The target is a Smr/MutS family protein from a Leptospiraceae bacterium, or possibly one domain of it. The site is a largely helical surface with adjoining loops and strands, where aromatic and methionine side chains lie among polar ones.

Target sequence: MREIHVRRLRYPEARRELERQLNAAFMAGERRVHVVHGVGSGRLKKMVADLVQEMGFGSVVERDALMYNPGVTVVDLFPPDQQTLKMYRG

The binder is a nanobody, which starts as: QVQLQESGGGLVQAGGSLRLSCTTSGLIDRIVFLSWFRQAPGEEREFVGAILVALGTTDYADSVKGRFTISRDNAKNTFYLQMNSLKTEDTAVYYCAAMARDPYVPGSIVTYWGQGTQVTVSS

Predicted complex (target, then binder):
Amino acid sequence: MREIHVRRLRYPEARRELERQLNAAFMAGERRVHVVHGVGSGRLKKMVADLVQEMGFGSVVERDALMYNPGVTVVDLFPPDQQTLKMYRG
Amino acid sequence: QVQLQESGGGLVQAGGSLRLSCTTSGLIDRIVFLSWFRQAPGEEREFVGAILVALGTTDYADSVKGRFTISRDNAKNTFYLQMNSLKTEDTAVYYCAAMARDPYVPGSIVTYWGQGTQVTVSS
Repeated sequence: MREIHVRRLRYPEARRELERQLNAAFMAGERRVHVVHGVGSGRLKKMVADLVQEMGFGSVVERDALMYNPGVTVVDLFPPDQQTLKMYRG
Repeated sequence: QVQLQESGGGLVQAGGSLRLSCTTSGLIDRIVFLSWFRQAPGEEREFVGAILVALGTTDYADSVKGRFTISRDNAKNTFYLQMNSLKTEDTAVYYCAAMARDPYVPGSIVTYWGQGTQVTVSS
């Protein structure tokens, strides 16, 4: 399970790191990632949700009462087909 | 569906430059990535570079970084591969590809391919 840690990054760096790692996870065929953004003011949490919506290849998992952590956003990814994954990794 | 058509391939001397174009049509609003791949004779098709449609972020294979640049013209539904400092090992058929959300299967991404354009780099 990939964990993407942006909690200690300033906003512009956090956004770039998240974008890079979400793209990498998608092209690796990963189905779910955990983004560790912390609680704070909620600014990073909102950035995570906005970026996932904008990128268009994943969705934020709605809260699971058994697995709730306010400092972590769970993102499901829509994997590309296996032929494409082979070409990208090669 | 999404249709892609490459153009701009040809013969160029090593050290030269060439710009490829890929025109997209159909359900293009569902595209999340636009990419270039290439295939040399006897080799597997390999990744060259991609652009994330929503944010304009690009990623490139190590072998082409600093030499190749992807850009878009949204008004023409066209994206480009600018190839500079070409080497003989860049000789290949170049394909554009679009990864797009499937309109019928939620949470599914489908890849559409162009027909390819030949690039030949002579020494």

All structures and outcomes here are computed predictions, with nothing measured experimentally. Residues are numbered sequentially along each chain, not by an antibody scheme. Each mutant is made from, and compared with, the best design so far, called the baseline.

We begin with F to L at position 33, M to A at 99 and I to V at 109. The predicted effect is strongly negative. In the baseline, F33 in CDR1 and M99 and I109 in CDR3 surround target F26. Shrinking all three probably hollows out this hydrophobic cluster, and the mutant cannot be placed reliably on the target.

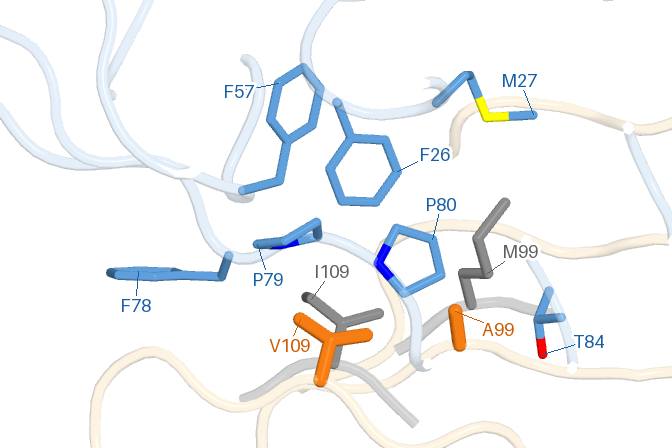
Positions 109 (I to V) and 99 (M to A) near target F26, M27 and F78, with old side chains gray, new ones orange and target residues blue. Each close-up shows one of several predicted models, with close polar atoms joined by dashes; the discussion ignores those that don't recur across predictions.

G to R at position 107 has a positive predicted effect and enters the baseline. The CDR3 glycine only grazes target F78 and P79. Arginine lies against F78, hydrogen-bonds to target S59 and forms a salt bridge with target D76, using both its long stem and its charged tip.

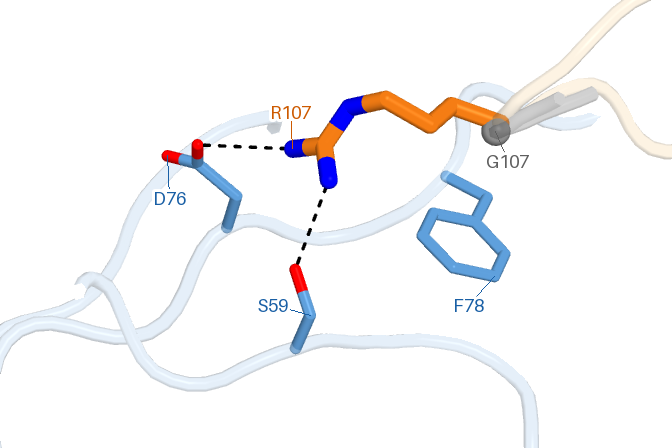
G to R at 107, with target S59, D76 and F78.

Pairing R to G at position 107 with T to N at 111 gives a large negative predicted effect. The arginine's contacts are removed, as is the threonine that bonds to target T84, and no dependable binding mode remains. Since the starting design docks with G107, N111 may share the blame.

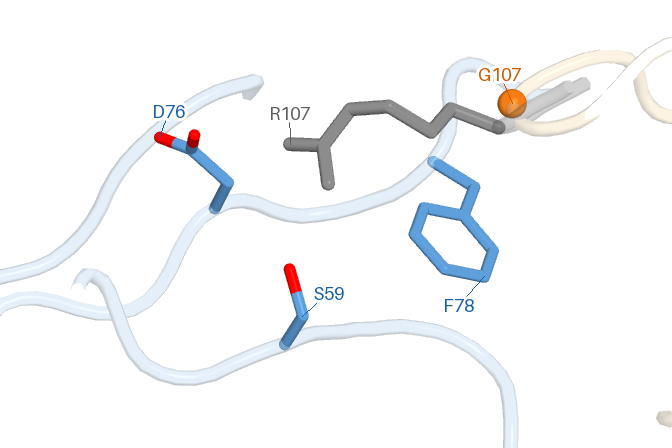
R to G at 107, overlaid on the baseline pose beside target S59, D76 and F78.

For F to M at position 33 with L to V at 55, the predicted effect is neutral, so the baseline stands. Methionine keeps target F26 and M27 but loses F57. In CDR2, valine retains target E19 while giving up L51, E54 and M55, so the leucine's wider reach seems dispensable.

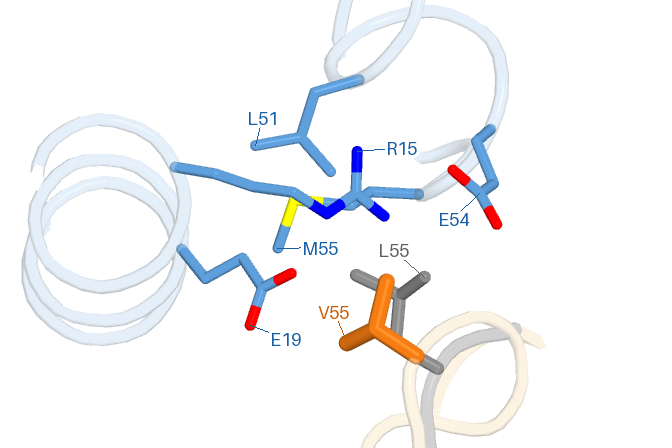
L to V at 55, with target E19, L51, E54 and M55.

The next mutant combines L to Y at position 55, R to P at 107 and S to E at 108. Its predicted effect is sharply negative, and its placement is uncertain. Proline cannot keep the salt bridge to target D76, glutamate may repel that aspartate, and tyrosine may crowd the target helices. Their shares cannot be separated.

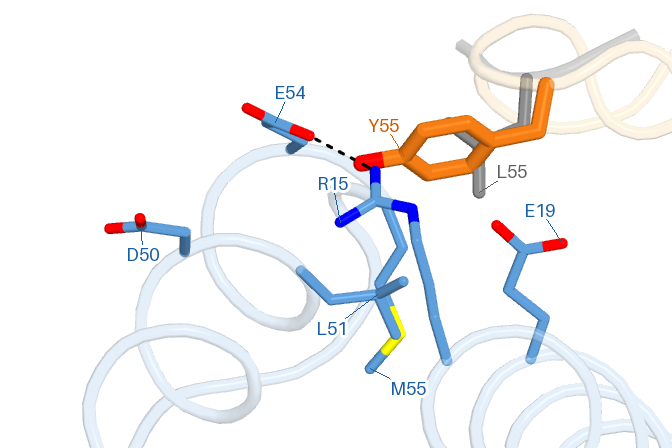
L to Y at 55, among target E19, L51, E54 and M55.

In CDR2, L to Q at position 52 and A to G at 54 have a positive predicted effect, and both are kept. Leucine rests on target M55 and F57, whereas glutamine hydrogen-bonds to the M55 backbone. Glycine gives up most of alanine's contact with target E54. The new bond or a more flexible loop could explain the gain.

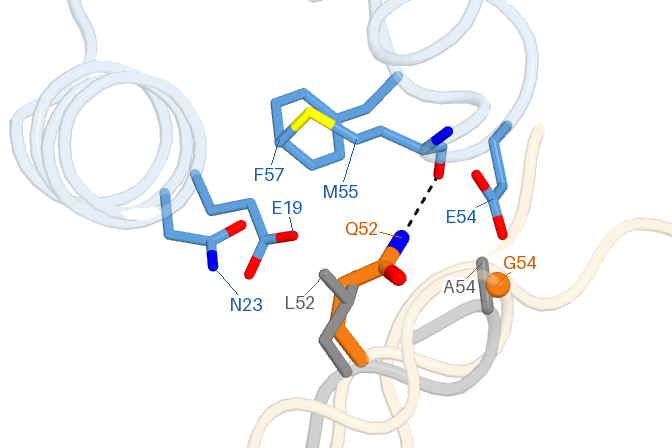
L to Q at 52 and A to G at 54, near target E54, M55 and F57.

With F to L at position 33 and R to Y at 101, the predicted effect is heavily negative. Binder F33 spans target N23, F26, M27 and F57, while R101 only brushes target G56. The mutant has no trustworthy pose. Leucine may fill the patch poorly, though the tyrosine could also be responsible.

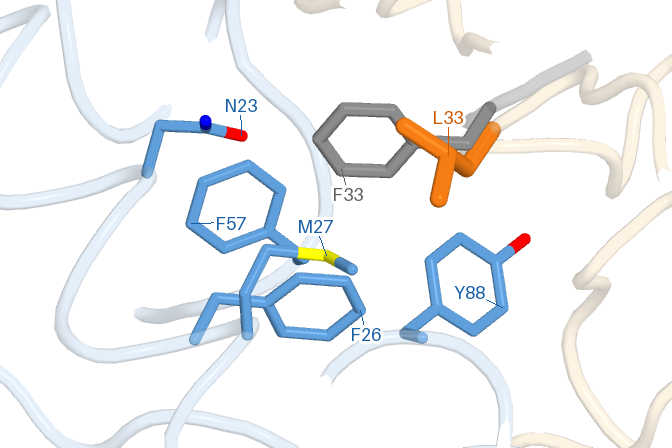
F to L at 33, facing target N23, F26, M27 and F57.

G to N at position 54 makes essentially no predicted difference and is not kept. Asparagine meets target E54, which glycine hardly reaches, and bonds to its backbone. An added hydrogen bond need not help, perhaps because it only replaces bonds to water.

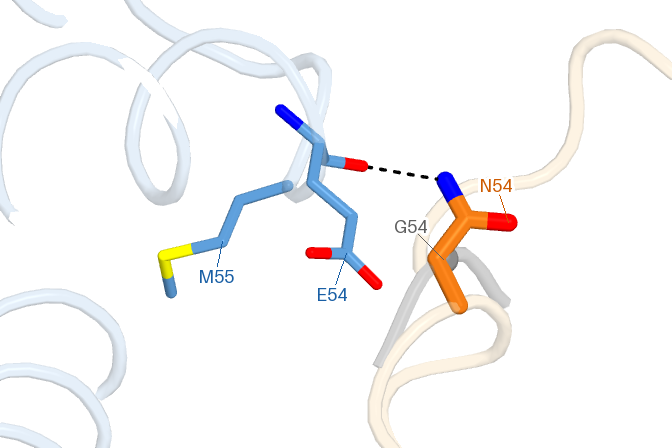
G to N at 54, beside target E54 and M55.

Now take A to H at position 97 and D to S at 102, both in CDR3. The predicted effect is strongly positive, giving a new baseline. Neither original residue has a lasting target contact, and S102 has none either. Histidine, however, lies against target Y88 and hydrogen-bonds to it. Binder S35 also meets that ring, while framework R45 leaves target M87. Enclosing Y88 is the likelier explanation, although neither mutation is tested alone.

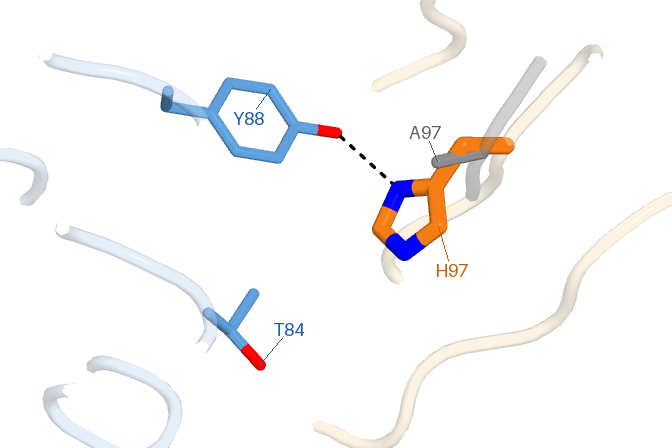
A to H at 97, with target T84 and Y88.

The predicted effect of S to R at position 108 is neutral, leaving the baseline unchanged. Either side chain only skims target F78, so the added charge apparently finds no partner.

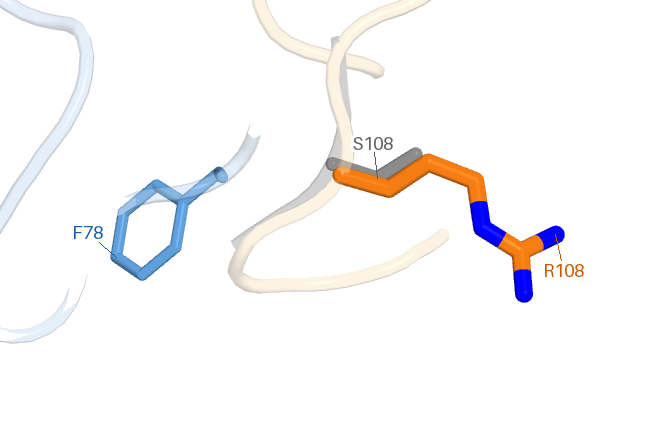
S to R at 108, near target F78.

Combining A to V at position 50, L to I at 55 and S to R at 108 yields a positive predicted effect, and all three carry forward. Valine presses on target Y88, which alanine scarcely touches. Isoleucine keeps only target E19 of leucine's partners. Meanwhile binder Q52 moves its hydrogen bond from target M55 to N23, and binder I109 gains target F57. Because R108 is neutral alone, the CDR2 mutations probably supply the benefit.

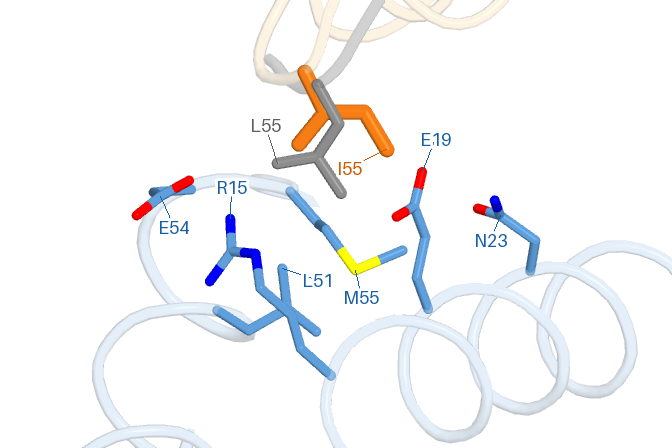
L to I at 55, with target E19, N23, L51, E54 and M55.

S to I at position 35 is negative in its predicted effect and is discarded. Serine both touches target Y88 and hydrogen-bonds to it, while isoleucine can only touch. Framework F37 and F47 also lose target M87 and Y88 respectively, suggesting that the bulkier residue disturbs a close fit.

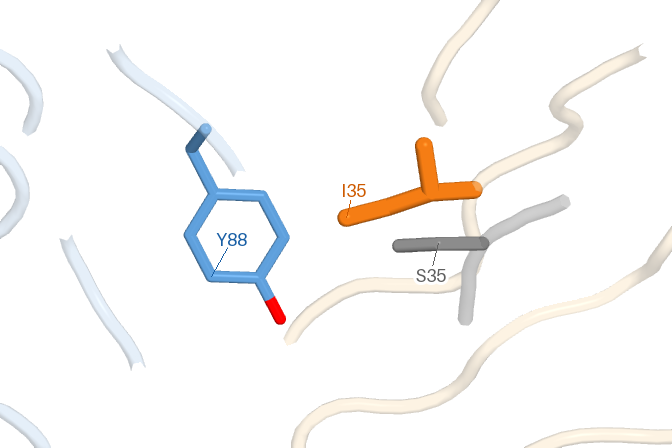
S to I at 35, against target Y88.

F to S at position 33 with I to D at 55 has a very negative predicted effect. No convincing complex emerges. Serine removes the ring that covers target F26, M27 and F57, and aspartate would put a negative charge near target E19. Either could be costly.

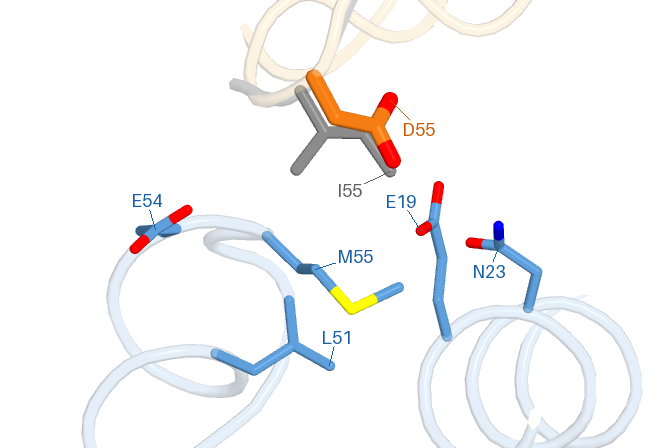
I to D at 55, superimposed on the baseline pose near target E19 and E54.

When F to N at position 33 accompanies T to P at 111, the predicted effect is negative. Asparagine makes only faint contact with target F26 and M27 and none with F57. Position 111 is marginal to the interface before and after, but proline may reshape CDR3, where I109 loses target P80.

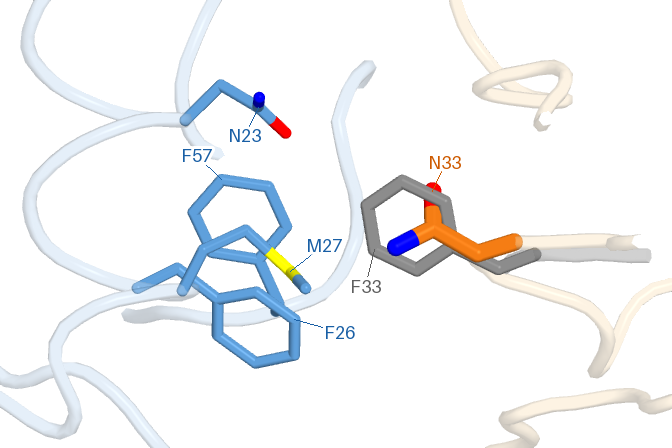
F to N at 33, with target N23, F26, M27 and F57.

Another mutant carries V to S at position 32, F to V at 33 and R to L at 108, and its predicted effect is negative. Serine keeps the contact with target G56 and adds a bond to its backbone, while position 108 stays peripheral. V33 barely reaches the patch that phenylalanine covers, which plausibly outweighs the new bond.

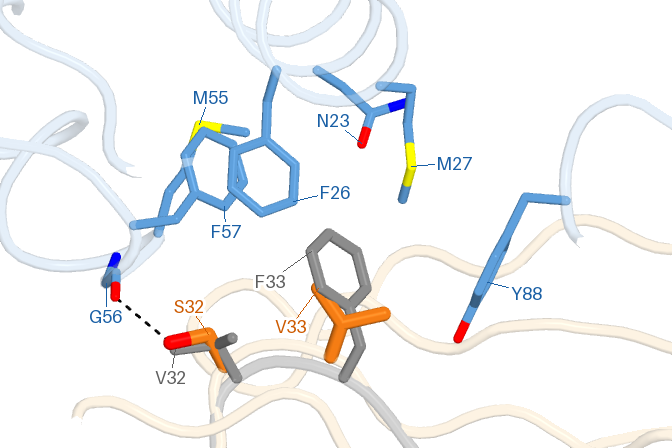
F to V at 33 and V to S at 32, near target F26, M27, G56 and F57.

For V to T at position 32 with F to V at 33, the predicted effect comes out negative. Threonine preserves the contact with target G56, but V33 loses target F26, M27 and F57, and binder I109 also leaves F26. The missing ring is again the likely cause.

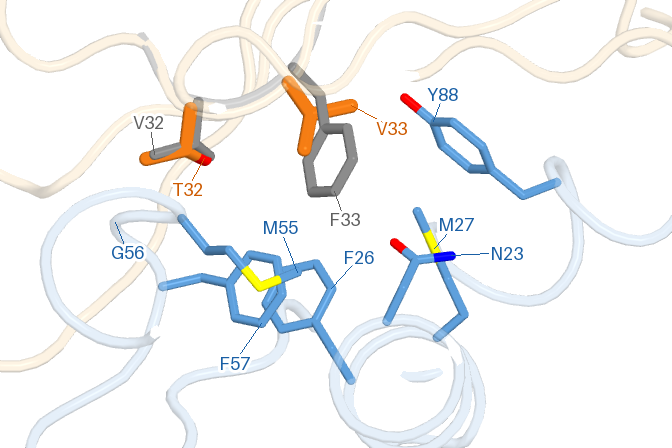
F to V at 33 and V to T at 32, near target F26, M27, G56 and F57.

The best design overall, predicted to be far better than the start, carries V50, Q52, G54, I55, H97, S102, R107 and R108: QVQLQESGGGLVQAGGSLRLSCTTSGLIDRIVFLSWFRQAPGEEREFVGVIQVGIGTTDYADSVKGRFTISRDNAKNTFYLQMNSLKTEDTAVYYCHAMARSPYVPRRIVTYWGQGTQVTVSS

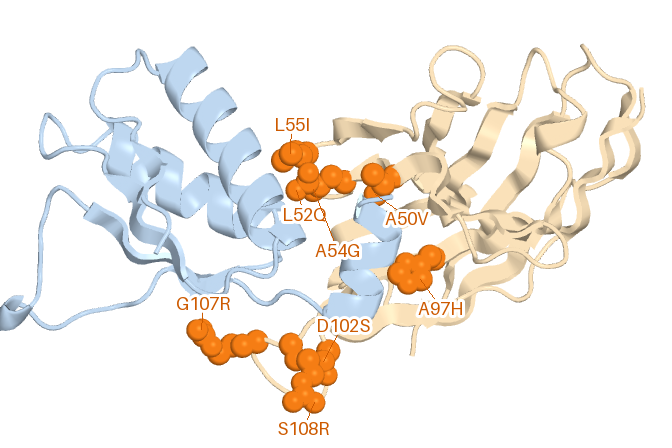
The final complex, with the target pale blue, the binder pale orange and side chains changed from the start as orange spheres.

Against this target, the predictions favor large hydrophobic side chains at binder positions 33, 99 and 109, covering target F26 and its neighbors. They favor arginine at 107, reaching target D76, S59 and F78. They also favor a snug pocket for target Y88, with hydrogen bonds from binder S35 and H97 and nonpolar walls from F37, F47 and V50. Glutamine suits binder position 52, while 54 and 108 appear more tolerant, and 55 accepts leucine, isoleucine or valine.

The predictions argue against a bulky nonpolar residue at 35 and against losing R107. With less certainty, because these mutations always come with others, they disfavor aspartate or tyrosine at 55, asparagine or proline at 111, and short, branched or polar residues at 33, where only methionine replaces phenylalanine without a predicted loss.